# Editing a helical minibinder against an enterococcal TerB family protein

The target is a TerB family tellurite resistance protein from Enterococcus mundtii, possibly a single domain of it. Its binding site is mostly helical, mixing nonpolar residues such as Leu75, Leu82 and Phe104 with charged ones such as Lys90 and Glu117. All structures and binding outcomes here are computational estimates, and none has been measured.

Target sequence: MKIETNSRKSITLDLTFFLLLTGITISNAITHDKKAYGKLFEEVSNPRNKADLTLFVQNMYQLIIDGQTKVIEELQIAKAKLDNAINNLKQLDLKDKDMVEVLFVLIQGHLYNEVNEYITDIELRKHLNISYPKLKQINQYLIAKKLIVQIKKKPSIHILSSEFQERLESFS

Starting binder, 71 residues: MSSVYFIDRQFKKLMRLLRLYKDNPEAKEIVKSILEAFLAGAKEFFPDDADRINELIDEYDEVVAEEEDDD

This is the structural model for those sequences.
Amino acid sequence: MKIETNSRKSITLDLTFFLLLTGITISNAITHDKKAYGKLFEEVSNPRNKADLTLFVQNMYQLIIDGQTKVIEELQIAKAKLDNAINNLKQLDLKDKDMVEVLFVLIQGHLYNEVNEYITDIELRKHLNISYPKLKQINQYLIAKKLIVQIKKKPSIHILSSEFQERLESFS
Amino acid sequence: MSSVYFIDRQFKKLMRLLRLYKDNPEAKEIVKSILEAFLAGAKEFFPDDADRINELIDEYDEVVAEEEDDD
Repeated sequence: MKIETNSRKSITLDLTFFLLLTGITISNAITHDKKAYGKLFEEVSNPRNKADLTLFVQNMYQLIIDGQTKVIEELQIAKAKLDNAINNLKQLDLKDKDMVEVLFVLIQGHLYNEVNEYITDIELRKHLNISYPKLKQINQYLIAKKLIVQIKKKPSIHILSSEFQERLESFS
Repeated sequence: MSSVYFIDRQFKKLMRLLRLYKDNPEAKEIVKSILEAFLAGAKEFFPDDADRINELIDEYDEVVAEEEDDD
């Protein structure tokens, strides 16, 4: 029904809502849908193409399938990274409860690839009830172990190091 | 002291993701496995917060059971 709307704007809005409902990640939706949707729209609107509705519907189904396939792949990768991260955190055998909690929280922020969802040192101290000197010691230790890096100073933000991220991506 | 904020926040995001994929069985099963591993990890690494994490586990189990009964 909505594929045959009378408005280009209405068709674009319905497709966007549908892809959001199927849970396509922001990265995949931006890259794949913009290029493929733009090309499909040009083909339908081209005066030399007689707006073959069968082709339009087939290409829309393929866009949805490709988006869902990428979601499955990203979810599978996120699950594998989570399992590896839990195993790695156990194997590190960190003695400091606060350090374990900080690293687990930073791992969670990494695994789900949410745009601009960096966790600041202020947020960590507030919610984990860790003093400024204590978190500074934790960060220095984790940086020395090449588990995290600082990416910003104002506000202070740390993320997993590239080396630790690669370790989480090493699937057996 | 309670570190529950980050655990609660992440749990709510994952539960929302589970509901988002209600009509995609393959994605839904992977999100369930992520939720289960996340909750087990949280319980392992936040032992002082076990009571709250057990409440989250119970909430997850109830949602999963209701989906099976309704379908």

Every edit is in the binder. Each candidate is compared with the parent sequence, the best design up to that point.

## The first helix and its neighbors

With Met1Gln and Ile7Tyr, the binder likely ranks far below the parent sequence. Position 1 makes no lasting contact in either form. In the first helix, Ile7 rests against target Phe104, whereas tyrosine loses that contact, perhaps because its larger, polar ring fits poorly.

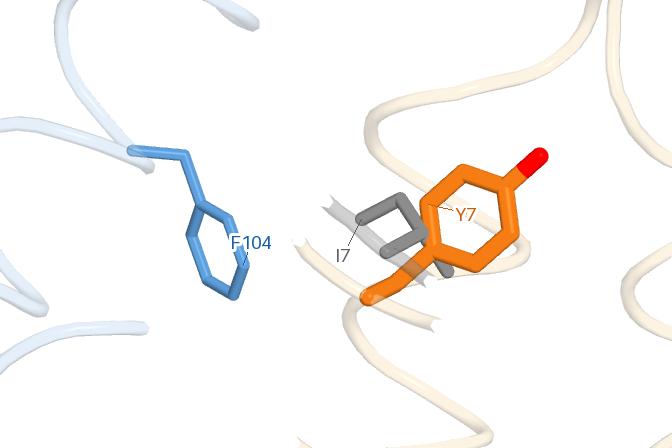
Ile7Tyr beside target Phe104, with the old side chain gray, the new one orange and target residues blue. Each close-up shows one of several predicted models, with close polar atoms joined by dashes; the description keeps to bonds found in a majority of the models.

If Lys13Met and Asn24Val were made, binding would probably be compromised. Lys13, in the first helix, forms salt bridges with target Glu114 and Glu117, which neutral methionine cannot keep. Loop residue Val24 sits closer against target Gln68 than asparagine does, apparently without compensating.

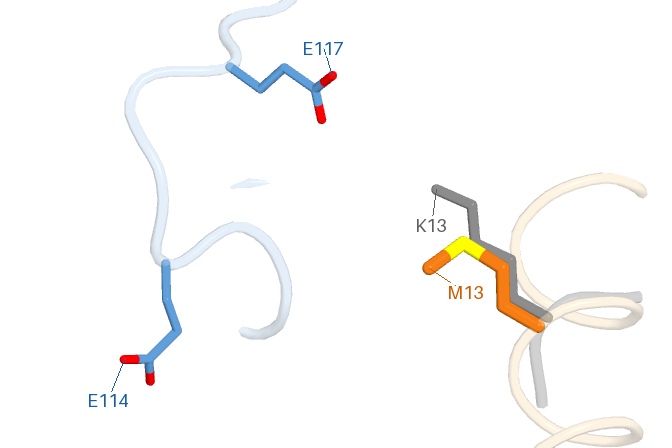
Lys13Met with target Glu114 and Glu117.

For the Met1Gly, Val4Glu and Ala37Gly candidate, predicted binding is much weaker than that of the parent sequence. Positions 1 and 4 stay clear of the target. Ala37, in the second helix, leans on target Leu82, which glycine only grazes, and binder Ile7 loses target Phe104. Glycine may also loosen the helix.

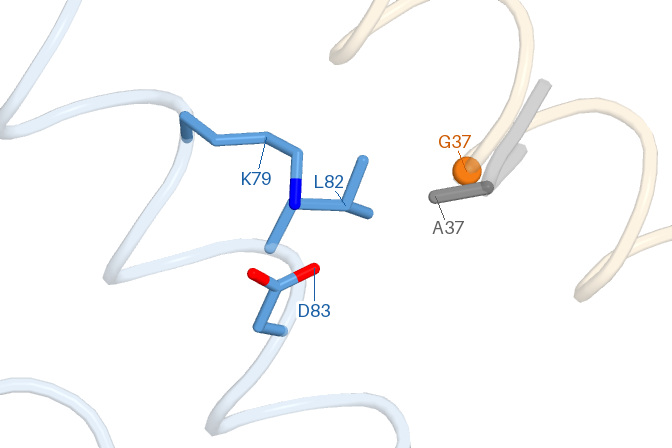
Ala37Gly with target Lys79, Leu82 and Asp83.

As for Tyr5Glu, Ala37Gly and Ala42Asn, the binder is predicted to bind worse. The pose shifts, position 5 in the first helix loses target His127, and Gly37 again only brushes target Leu82. In the second helix, Asn42 trades alanine's faint contact with target Phe104 for a hydrogen bond to target Gln108. The separate effects cannot be distinguished.

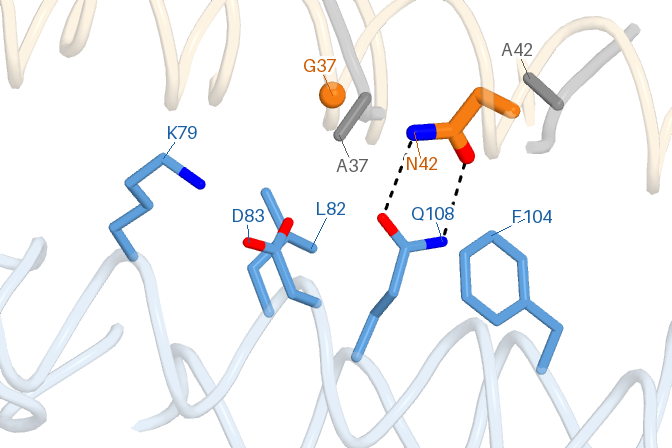
Ala37Gly and Ala42Asn with target Leu82, Phe104 and Gln108.

## Aromatic and charged contacts along the site

On a first computed look, Phe6Met with Phe45Val seems to hurt binding severely. Phe6, in the first helix, nestles among target Val105, Ile119, His127 and Leu128. Phe45, in the second, covers target Ile86, Leu89, Val100 and Phe104. The variant adopts a different pose, with Met6 at target Tyr112 and Val45 at target Leu75, suggesting that one or both rings fix the orientation.

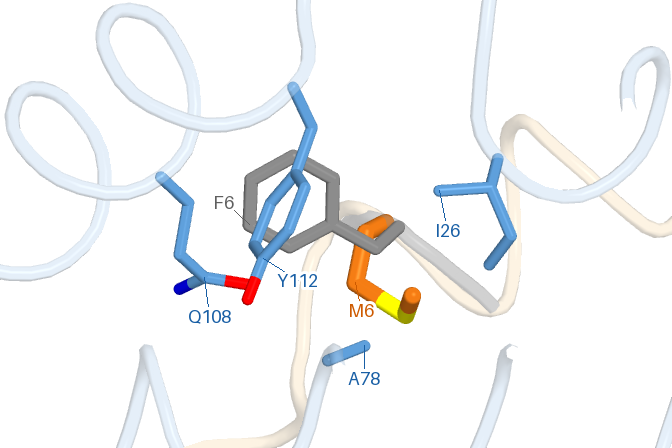
Phe6Met, with the old binder laid onto the new pose, near target Ala78, Gln108 and Tyr112.

With Tyr5Arg, Lys13Gln and Glu44Leu, the binder likely ranks well below the parent sequence. No reliable pose emerges, so the new contacts are unknown. The edits remove the ring beside target His127, the positive charge beside target Glu114 and Glu117, and a second-helix acid beside target Lys90. Any of these could matter.

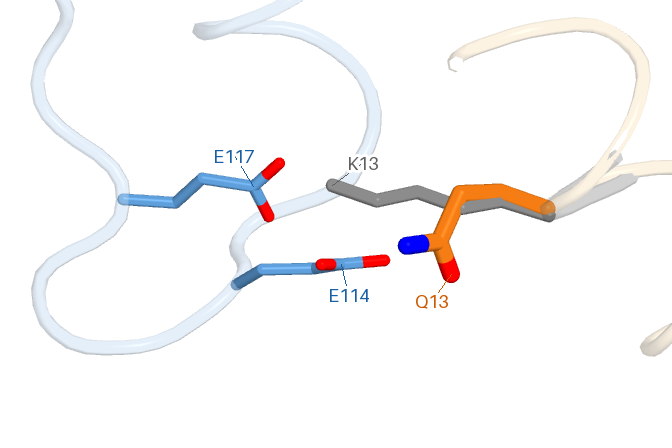
Lys13Gln, with the variant laid onto the earlier pose, near target Glu114 and Glu117.

If Tyr21Trp and Phe46Leu were made, binding would probably be badly compromised. Tyr21, in the first helix, touches target Thr22, Gly23, Val71 and Leu75; the bulkier tryptophan keeps only Val71 and adds target Gln68. Loop residue Leu46 still meets target Glu101 and Phe104, though with less surface to offer than phenylalanine. Either edit may worsen the fit.

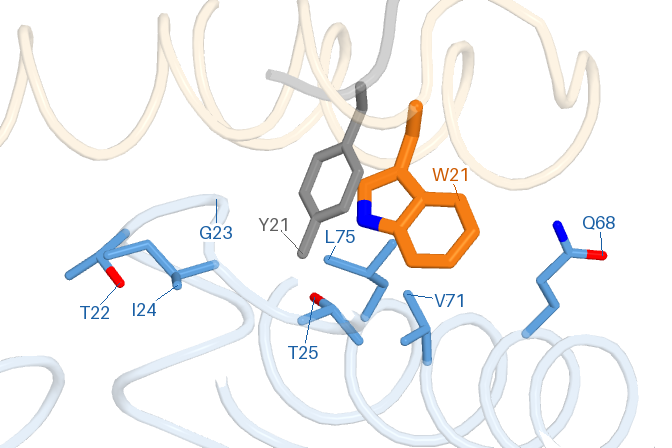
Tyr21Trp with target Thr22, Gly23, Gln68, Val71 and Leu75.

For the Glu26Met and Phe38Met candidate, modelled binding is far weaker than that of the parent sequence. Both edits lie in the second helix, where Glu26 contacts target Ile72 and Phe38 contacts target Phe104 and Gln108. Neither methionine holds a contact, and the pose shifts. A flexible chain may be a poor substitute for the ring at position 38.

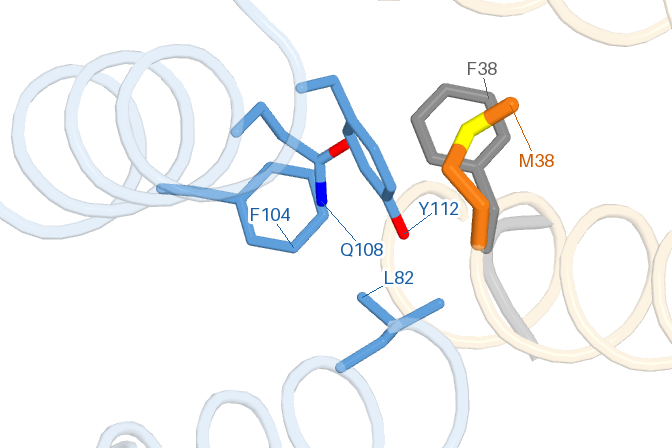
Phe38Met with target Leu82, Phe104, Gln108 and Tyr112.

As for Met1Ser and Tyr5Gln, the binder is expected to bind much worse. Position 1 remains free, while glutamine only skims the target His127 that tyrosine lies against. Binder Phe6 also slips from target Ile119, Leu124 and Leu128, so the Tyr5 ring may help seat this end of the helix.

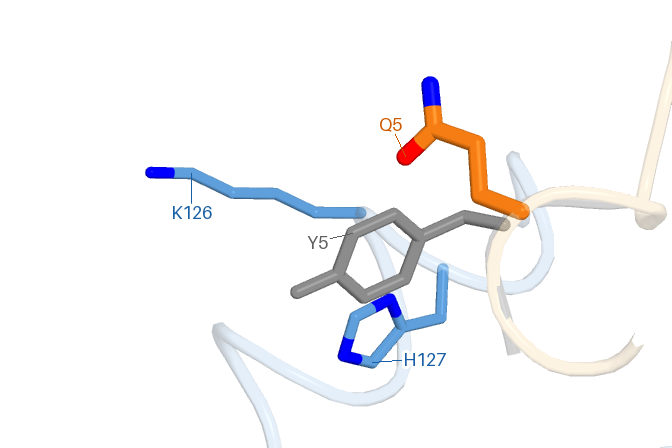
Tyr5Gln with target Lys126 and His127.

Taken together, Phe6His, Ala27Asn and Phe45Tyr seem to hurt predicted binding greatly. The pose is different: His6 hydrogen-bonds to target Gln108, and Tyr45 leaves its nonpolar patch for target Thr16. Asn27, replacing a marginal alanine contact in the second helix, hydrogen-bonds to target Thr54 and Gln58. These bonds apparently cannot replace the original phenylalanine packing.

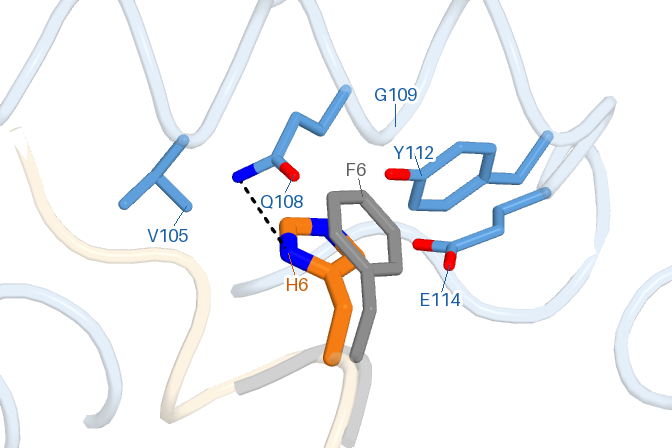
Phe6His, with the old binder laid onto the new pose, near target Val105, Gln108 and Tyr112.

## The surface around target Phe104 and Gln108

With Ile7Lys and Phe38Ser, the binder likely ranks far below the parent sequence, and its placement is uncertain. Both original side chains touch target Phe104. A charged lysine and a small polar serine probably cover that ring poorly.

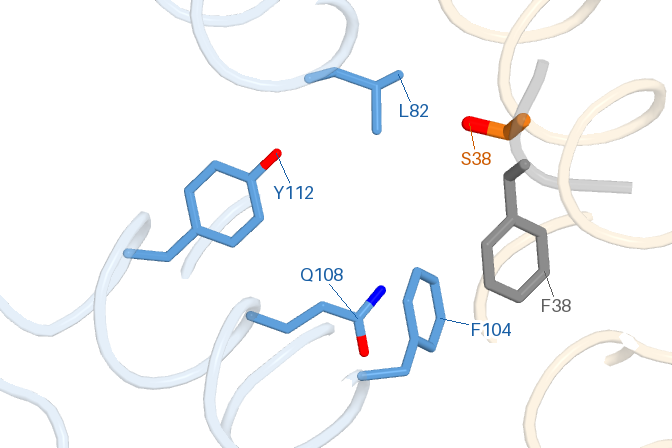
Phe38Ser with target Leu82, Phe104, Gln108 and Tyr112.

If Ala42Asn and Asp61Lys were made, binding would probably be improved. Asn42 again replaces a faint contact with a hydrogen bond to target Gln108, this time with Tyr5 and Ala37 intact. Binder Phe38 gains target Tyr112 and binder Phe46 gains target Val105, although binder Phe6 loses some contacts. Position 61, in the third helix, stays off the target. The pairing of amides is a plausible cause, but an indirect charge effect remains possible. This candidate becomes the parent sequence.

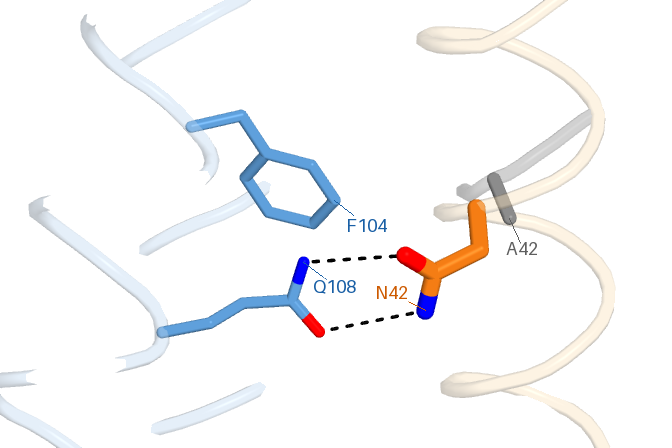
Ala42Asn with target Phe104 and Gln108.

For the Ser3Ala, Leu20Lys and Phe38Trp candidate, predicted binding is stronger than that of the new parent sequence. Trp38 keeps target Tyr112, reaches target Leu82 and hydrogen-bonds to target Gln108, as its larger ring and NH group allow. Loop position 3 loses a backbone hydrogen bond to target His127, and first-helix position 20 gives up target Phe18. Binder Phe6 regains target Ile119, His127 and Leu128. Tryptophan is the likeliest contributor, though it is not tested alone. All three edits are carried forward.

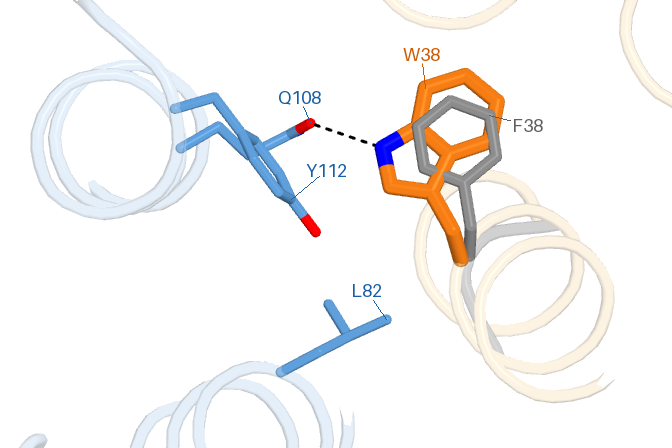
Phe38Trp with target Leu82, Gln108 and Tyr112.

## The polar margins

As for Arg9Met and Ile34Val, the binder is predicted to bind worse. Methionine removes the first-helix salt bridge from Arg9 to target Glu117. Val34, in the second helix, still touches target Lys79, while binder Asn24 loses its hydrogen bond to target Gln68. The missing charge pair may be the main cost.

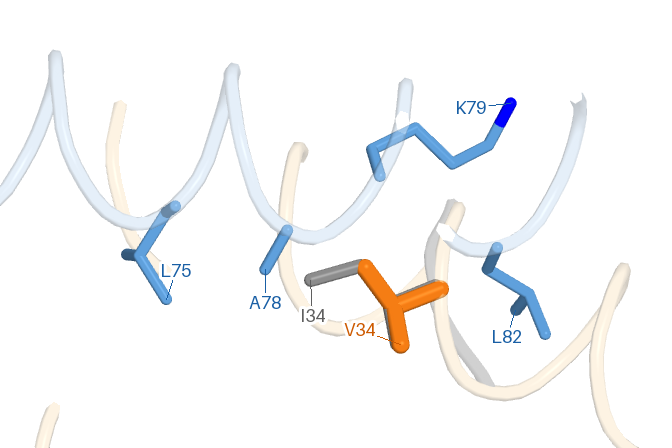
Ile34Val with target Leu75, Ala78, Lys79 and Leu82.

In the models, Ala3Pro, Gln10Leu and Glu44Arg together seem to hurt binding. Pro3 firms up a light contact with target Leu128, and Leu10, in the first helix, keeps target Tyr112 while adding target Gln108. However, Arg44 replaces a salt bridge to target Lys90 with like charges side by side, and binder Phe6 loses target Ile119 and Leu128. These losses may outweigh the added packing.

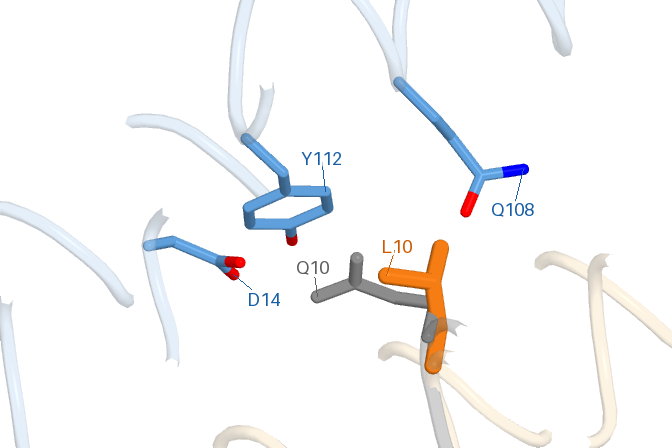
Gln10Leu with target Asp14, Gln108 and Tyr112.

## The resulting interface

The best design carries Ser3Ala, Leu20Lys, Phe38Trp, Ala42Asn and Asp61Lys. Its predicted binding is far better than that of the starting binder, and its interface is modelled with confidence.

Final sequence: MSAVYFIDRQFKKLMRLLRKYKDNPEAKEIVKSILEAWLAGNKEFFPDDADRINELIDEYKEVVAEEEDDD

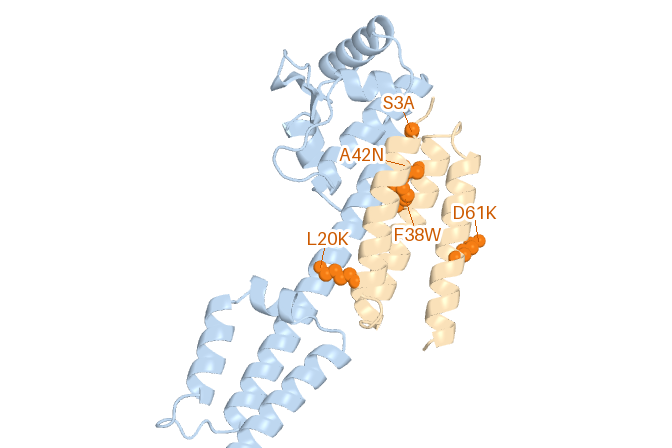
The final complex, with the target pale blue, the binder pale orange and side chains that differ from the start as orange spheres.

Although no edit is tested alone, the predictions favor a binder anchored by aromatic side chains: Phe6 among target Val105, Ile119 and Leu128, and Phe45 and Phe46 around target Phe104. Binder Tyr5 against target His127 supports one end, while binder Tyr21, Ile30 and Val31 cover target Leu75. Between them, the models favor a large ring at binder position 38, with Trp38 and Asn42 both hydrogen-bonding to target Gln108.

At the margins, the predictions favor complementary charges, with binder Arg9 facing target Glu117 and binder Glu44 facing target Lys90. They also favor keeping binder Ile7 and Lys13, although neither holds a steady contact in the final model. They disfavor smaller or more polar replacements for the anchoring rings, glycine at binder position 37, and a positive charge beside target Lys90.